# Side-chain replacements in a minibinder against a Bradyrhizobium nucleotidyltransferase

The target was a nucleotidyltransferase family protein from Bradyrhizobium, or possibly one domain of it. Its site comprised a partly hydrophobic helix face and neighbouring strands and loops.

Target sequence: MSDLEERPRPLLVEVLRLIRHNRTDLEKIGLRHADIFGSVARGEDESASDVDILVDLDPEIVGDLFAYSRVQRTLQELIGRPVDITPKNGKRQPEMAAEIARDAVNVY

Starting minibinder (67 residues): SDEELDAAMQELIQKELAPKLKPEVEATGKSKRELMDEAATALGNLTGSPEMLERFNEAMEKFLAQQ

Modelled complex:
């Protein structure tokens, strides 16, 4: 209980590092901005946790479902864990919107 | 309605995805099934609609069976 105030978030730190290091390549496939949310952002991740990423996608580059899939696949290969991407301008359930507002950590 | 959604998902696959599928196989080395499964995931993420995803998956299975 008391360690919540200084809880380390090693997966969050590693995900931030990986995405930031590869920013130029990710921008080329249409990832303009990204935020981490969900359990990884809260430091509540477990060994099987997906990485939840809020993405701002360039519609000039990401123009179909295959281009969308390429962003997800590239992030998943980079991070080495399952990734769930959520588009910033997509429809979402109120509970997810609240989670994002509460927890999101900016990547770039 | 259900009929309209089924028709929309079939049209999405036949008109938007199927023409790009062979080039995408060549570019990625993934099978047709793998690519269509990824597209289904993308649709679910973009729409936030379990009903649309279910109908897409049904149309996708019919499409793949014809390949």
């Amino acid at each position: 209980m008391s360690d919540l105030e200084e809880r380390p978030r090693p997966l969050l730190v590693e995900v931030l590092r990986l995405i930031r290091h590869n920013r130029t390549d990710l921008e080329k496939i249409g990832l303009r901005h990204a935020d981490i949310f969900g359990s990884v952002a809260r430091g509540e991740d477990e060994s099987a946790s997906d990485v939840d990423i809020l993405v701002d996608l360039d519609p000039e580059i990401v123009g179909d479902l295959f281009a969308y899939s390429r962003v997800q696949r590239t992030l998943q290969e980079l991070i080495g864990r399952p990734v769930d991407i959520t588009p910033k301008n997509g429809k979402r359930q109120p509970e997810m919107a609240a989670e994002i507002a509460r927890d999101a950590v900016n990547v770039y | 309605s259900d009929e309209e959604l089924d028709a929309a998902m079939q049209e999405l696959i036949q008109k938007e995805l199927a023409p790009k599928l062979k080039p995408e196989v060549e570019a990625t080395g993934k099978s047709k099934r793998e690519l269509m499964d990824e597209a289904a995931t993308a649709l679910g993420n973009l729409t936030g609609s379990p009903e649309m995803l279910e109908r897409f998956n049904e149309a996708m299975e019919k499409f793949l069976a014809q390949q």

Initially, binder helices 1 and 2 gathered around target L65, F66 and Y68, with salt bridges to target D64, R70 and R73. All structures and binding outcomes reported here were computed, not measured. Each variant was built from and compared with the parent, the best design at that point. Replacements always refer to the binder.

## The hydrophobic face of the target helix

The first variant was K20→R/L35→I/A42→P. In helix 1, K20 had contacted target F66 and formed a salt bridge with D64; in helix 2, L35 had grazed F66 and A42 had rested on L65 and Y68. Predicted affinity decreased sharply, and no reliable binding mode emerged. Proline lacks a backbone NH and may have distorted helix 2, although its effect was not isolated.

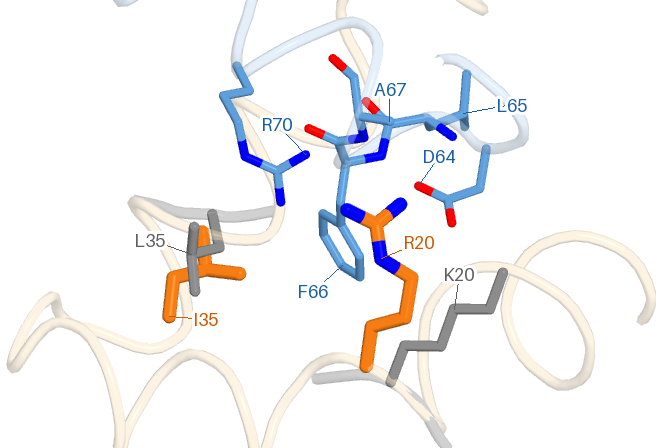
K20→R/L35→I overlaid on the parent's pose near target D64, F66 and R70, with old side chains gray, new ones orange and target residues blue. In every panel, a dashed line is a polar contact in that particular model; the text goes by what most predictions agree on, which may be fewer bonds.

In L17→V/A39→R/L43→F, the original L17 (helix 1) and A39 (helix 2) had touched target L65 and F66, and L43 (helix 2) had touched L65. The variant ranked far lower and could not be placed with confidence. A long, charged arginine probably suited this nonpolar surface poorly, though the shorter valine and bulkier phenylalanine could also have spoiled the fit.

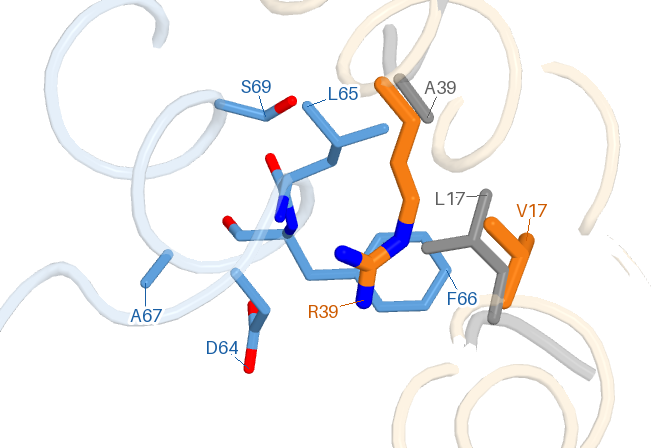
A39→R/L17→V overlaid on the parent's pose near target L65, F66 and S69.

## Target Y68, the adjacent strand and the charged rim

A27→E/N45→K/L46→I altered A27 in helix 1, which had no stable contact, and two helix 2 residues: N45 had lain against target Y68, and L46 against Y68 and P87. The modelled interaction became stronger, and this variant became the parent. E27 formed a salt bridge with target R70 and K45 another with D84, while I46 kept only the Y68 contact. Complementary charges on either side of the hydrophobic patch plausibly explained the gain, though no replacement was tested alone.

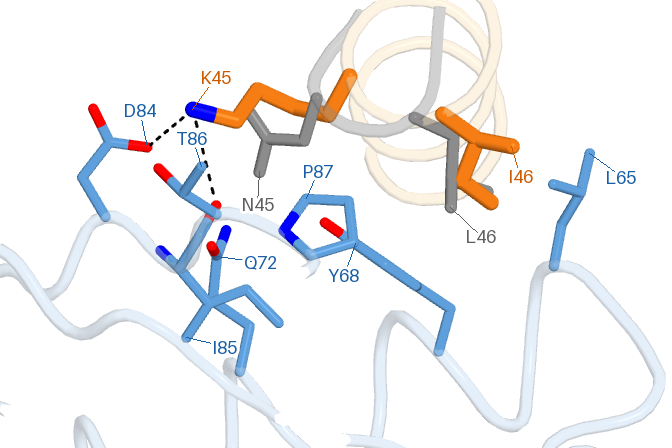
N45→K/L46→I beside target Y68, D84 and P87.

R33→K/K45→H/G48→D changed the partner of target D84, K45, along with R33 (helix 2) and G48 (a loop), neither of which consistently touched the target. The combination was predicted to be strongly deleterious, leaving the binder's position uncertain. Histidine, shorter and mostly uncharged, was probably a poor substitute for lysine, and losing glycine may have strained the loop.

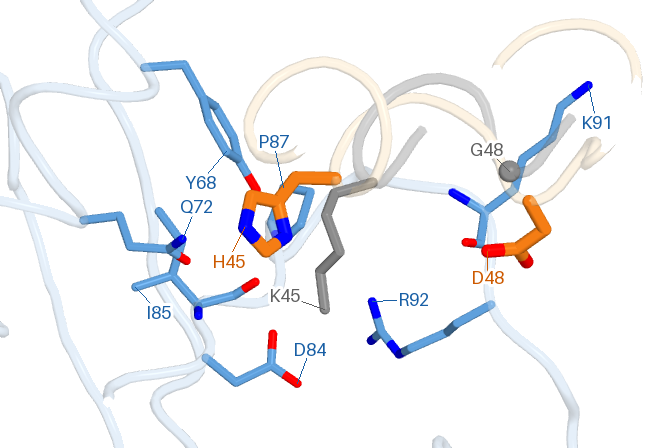
K45→H/G48→D overlaid on the parent's pose near target Y68, D84 and K91.

L17→Y/K20→H/K45→E replaced a leucine lying on target L65 and F66 and the lysines paired with D64 and D84. Predicted affinity fell steeply, and no dependable complex was obtained. Both salt bridges were presumably compromised, with E45 bringing a negative charge toward target D84.

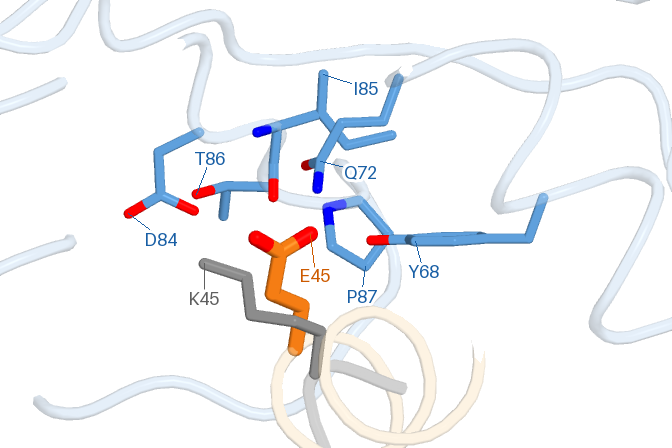
K45→E overlaid on the parent's pose near target Y68, D84 and T86.

K20→L/F56→V involved K20, which had contacted target D64 and F66, and F56 in helix 3, which had only brushed L65. This pair ranked far lower, without a credible binding mode. Leucine could not pair with D64, and the smaller valine may have loosened the binder's own core.

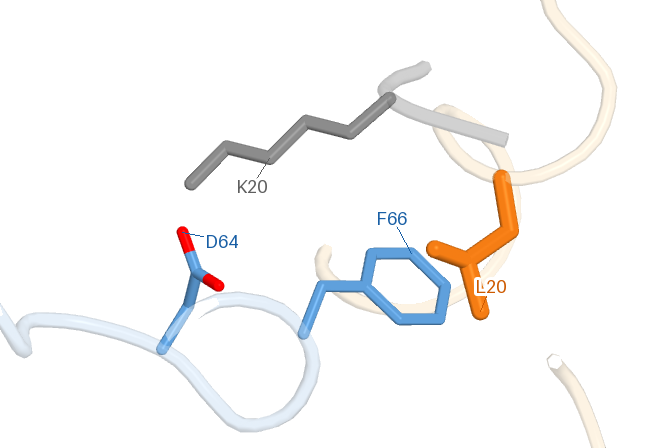
K20→L overlaid on the parent's pose beside target D64 and F66.

In G44→A/K45→H, helix 2 residue G44 had made no lasting contact, while K45 had paired with target D84. The modelled interaction became much weaker. A44 made no stable contact either; H45 lay against Y68 and hydrogen-bonded to D84, and the bridge from binder E27 to target R70 disappeared. A hydrogen bond apparently did not make up for the lost charge pairing, although A44 may also have contributed.

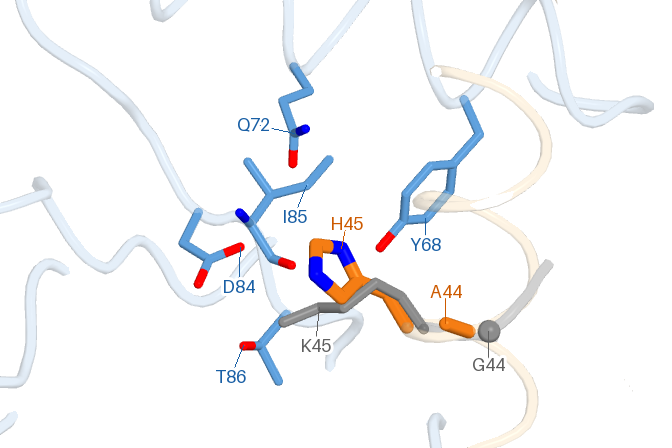
K45→H/G44→A near target Y68, D84 and I85.

K45→R/I46→F changed the residues that had engaged target D84 and Y68, respectively. The result ranked far below the parent. R45 retained the salt bridge, but F46 touched P87 instead of Y68, and binder E27 again lost target R70. With the charge at 45 preserved, the likelier cause was an aromatic ring at 46 shifting the binder.

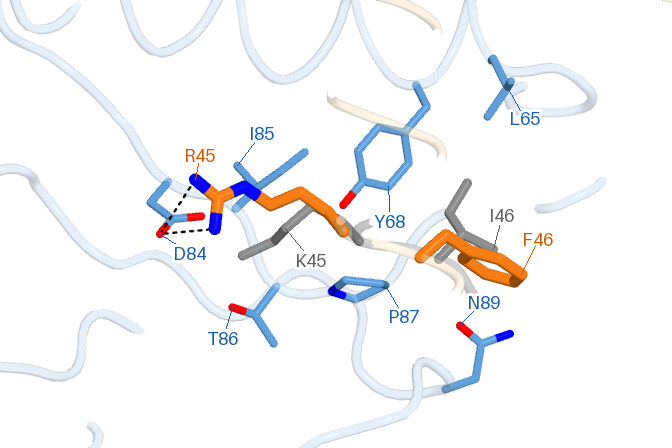
K45→R/I46→F beside target Y68, D84 and P87.

## Around target F66 and R73

L21→A/E27→L/I46→L affected the helix 1 contact of L21 with target F66, the E27 bridge to R70 and the I46 contact with Y68. Predicted affinity decreased greatly, and the placement became unreliable. Leucine at 46 had been accommodated in the starting design, so reduced coverage of F66 and loss of the acidic side chain were the more plausible causes.

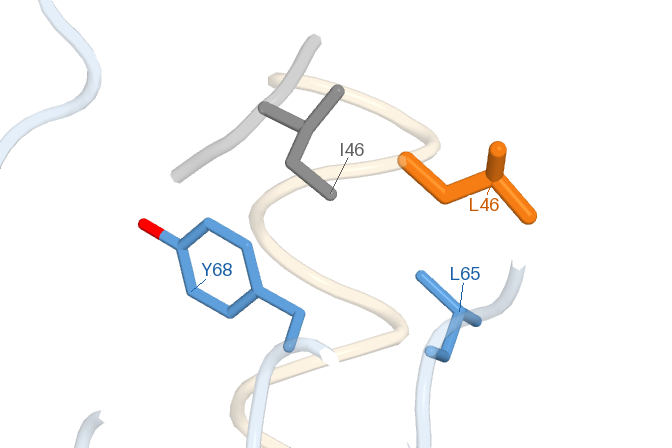
I46→L overlaid on the parent's pose beside target L65 and Y68.

In E16→L/L35→G, E16 of helix 1 had lacked a stable contact and L35 had only skimmed target F66. The pair was predicted to be highly deleterious and gave no trustworthy complex. The contacts did not explain this, though glycine may have destabilized helix 2.

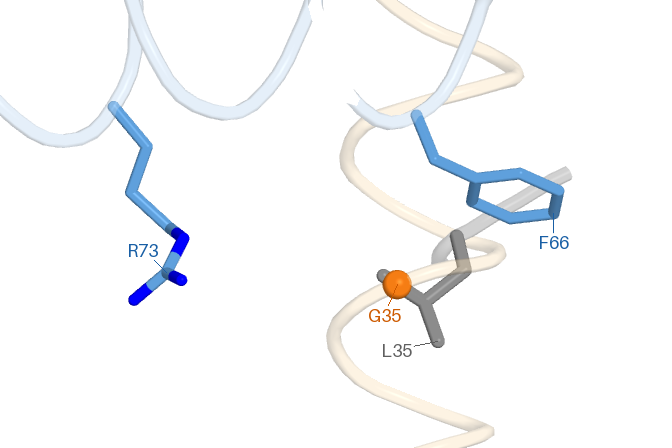
L35→G near target F66 and R73.

L17→F/T28→D altered two helix 1 residues: L17 had rested on target L65 and F66, and T28 had marginally touched R73. The variant ranked far lower, with no well-defined binding mode. Like the valine and tyrosine variants at 17, it suggested that leucine's shape mattered, but each carried other replacements.

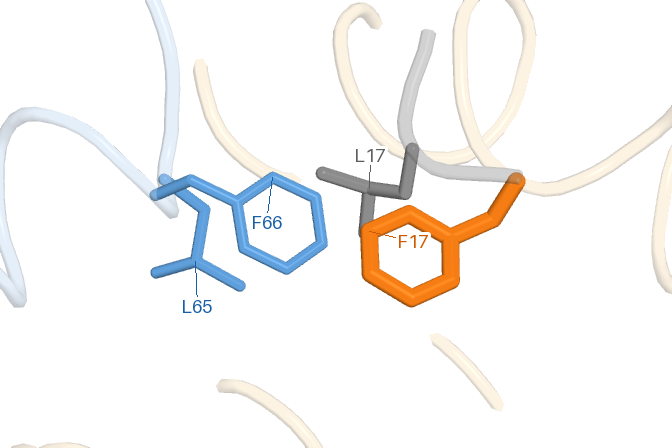
L17→F beside target L65 and F66.

## Helix 2 across target L65 and S69

E38→D/A39→V involved E38, which had hydrogen-bonded to target S69 through a backbone atom and formed a salt bridge with R73, and A39, which had touched L65 and F66. The modelled interaction became weaker. Both positions kept these contacts, but binder M36 lost target F66 and binder A42 lost L65. The branched valine may have wedged the helices apart, or the shorter aspartate may have pulled helix 2 out of position.

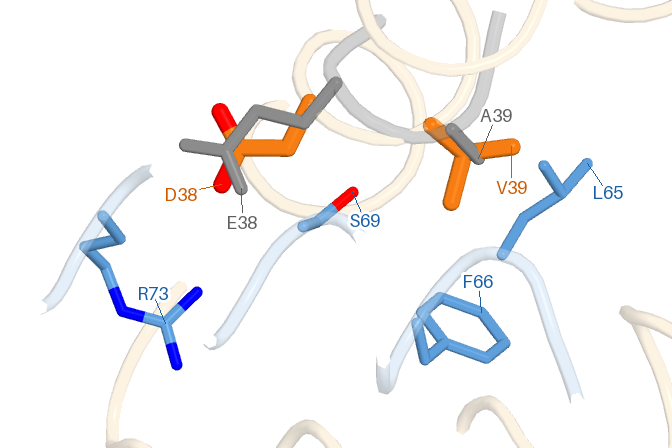
A39→V/E38→D beside target L65, F66, S69 and R73.

L21→Y/L35→Y/A39→Y placed tyrosines at positions that had all bordered target F66, L35 only faintly, with A39 also touching L65. Predicted affinity dropped markedly, and the binder could not be confidently positioned. The added rings probably overcrowded the space around F66.

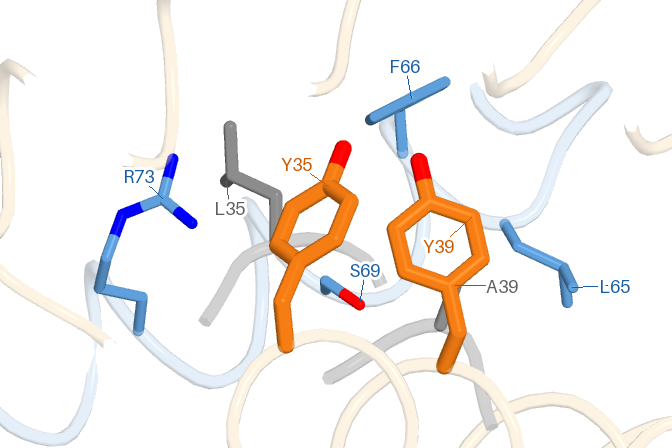
A39→Y/L35→Y near target L65, F66 and S69.

In E38→S/A42→V/I46→T, E38 had engaged target S69 and R73, A42 had contacted L65 and Y68, and I46 had lain on Y68. This combination ranked much lower. S38 lost the salt bridge and hydrogen bond and only grazed S69, V42 added a contact with S69, and T46 stayed on Y68. The lost polar interactions and a less hydrophobic partner for Y68 probably outweighed any added packing.

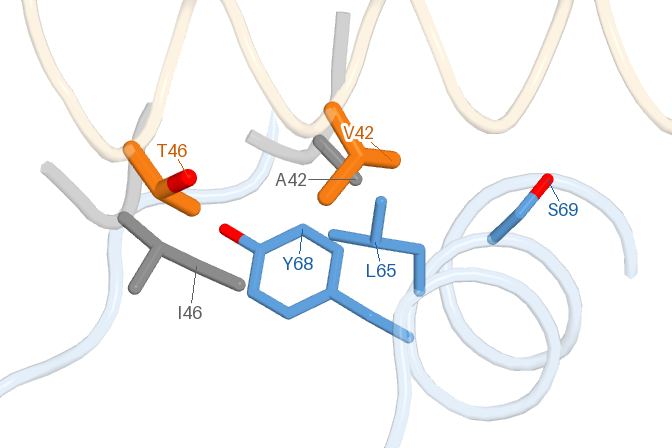
A42→V/I46→T beside target L65, Y68 and S69.

## The target arginines and the neighbouring helix face

E11→R/K30→L/K45→R changed E11 in helix 1, which had no steady contact, loop residue K30, which had lain against target R73, and K45, the partner of D84. The set was predicted to be neutral, and the parent was retained. R11 made no stable contact, L30 still touched R73, and R45 kept the bridge to D84. Arginine thus appeared acceptable at 45, further implicating F46 in the earlier K45→R/I46→F result.

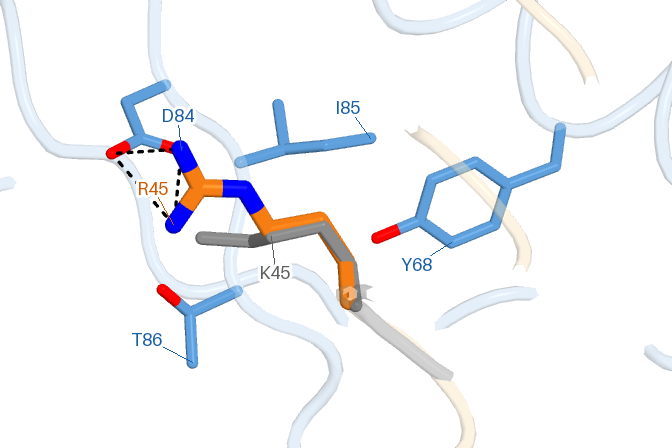
K45→R beside target Y68, D84 and T86.

E38→D/A39→E altered the glutamate that had engaged target S69 and R73 and the alanine on L65 and F66. The modelled interaction became far weaker, with no reliable placement. Because D38 had kept its contacts alongside V39, the likelier cause was the larger, charged E39 facing a hydrophobic surface.

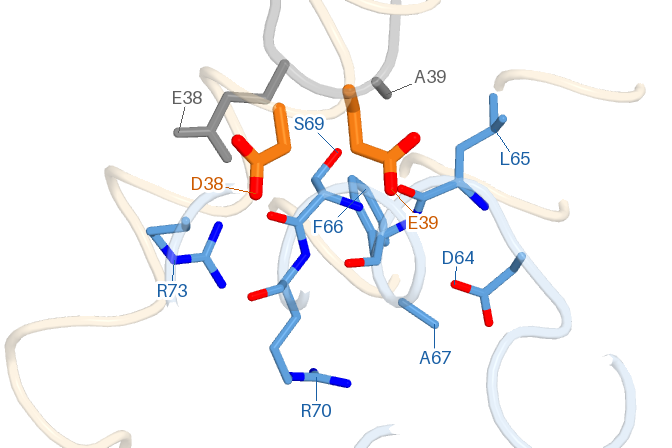
A39→E/E38→D overlaid on the parent's pose near target L65, F66, S69 and R73.

In E24→Q/K30→L, E24 of helix 1 had touched target F66 and, in this parent, formed salt bridges with R70 and R73; K30 had lain against R73. Predicted affinity increased, and the variant became the new parent. Q24 kept F66 but lost its salt bridges, L30 stayed on R73, and binder M36 and A39 lost contact with F66. These contacts did not explain the gain. Removing a positive charge beside R73 may have helped, but K30→L had also appeared in the neutral variant, so any benefit may have depended on Q24.

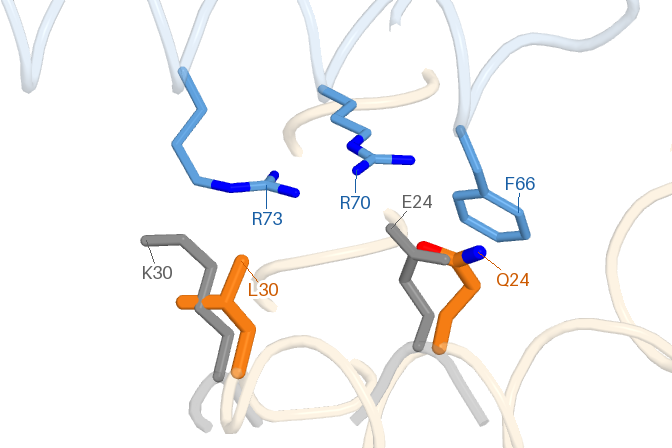
E24→Q/K30→L beside target F66, R70 and R73.

L30→W/A39→K changed the leucine on target R73 and the alanine that now touched only L65. The pair was predicted to be strongly deleterious, and no convincing complex formed. Lysine fitted the pattern of larger residues faring poorly at 39, although the bulky tryptophan could have contributed.

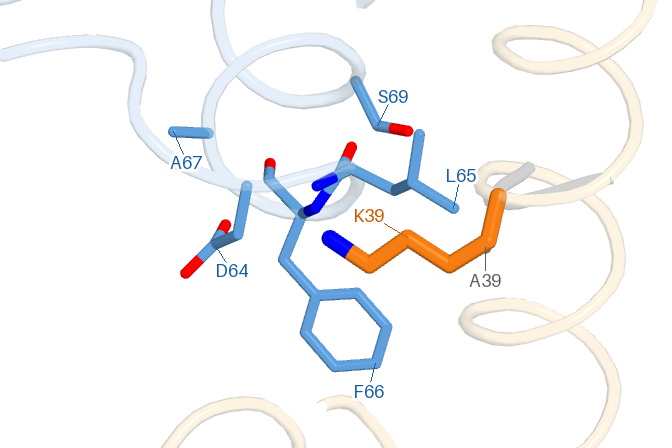
A39→K overlaid on the parent's pose near target L65, F66 and S69.

## The complex as a whole

The best design carried E24→Q/A27→E/K30→L/N45→K/L46→I. It ranked far higher than the starting design, and its interface was predicted with confidence. Binder K45 paired with target D84 and also hydrogen-bonded to T86 and the I85 backbone.

Final sequence: SDEELDAAMQELIQKELAPKLKPQVEETGLSKRELMDEAATALGKITGSPEMLERFNEAMEKFLAQQ

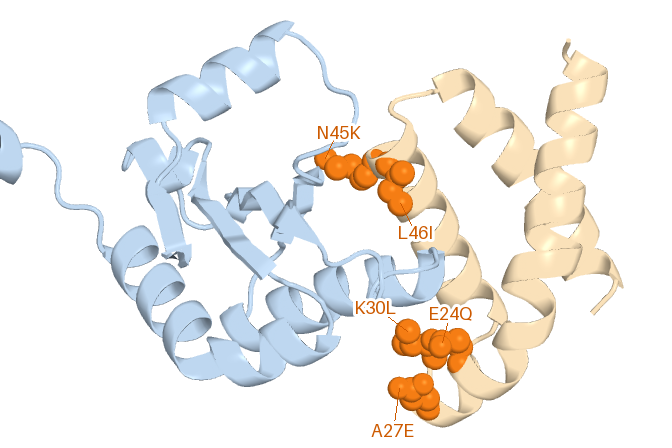
The final complex, with the target pale blue, the binder pale orange and side chains that differ from the start as orange spheres.

The predictions favored covering target L65, F66 and Y68 with aliphatic side chains: leucines at binder positions 17, 21 and 43, isoleucine at 46, and small alanines at 39 and 42. Around this patch they favored complementary charges, with binder K20 facing target D64, E27 facing R70, E38 facing R73, and lysine or possibly arginine at 45 facing D84. Uncharged Q24 and L30 were preferred as a pair, so not every available salt bridge appeared necessary.

Because replacements were always combined, these preferences remained inferences. The models disfavored variants with larger or charged residues at 39, aromatic rings at 17, 21 or 46, no positive charge at 20 or 45, or proline or an added glycine within helix 2.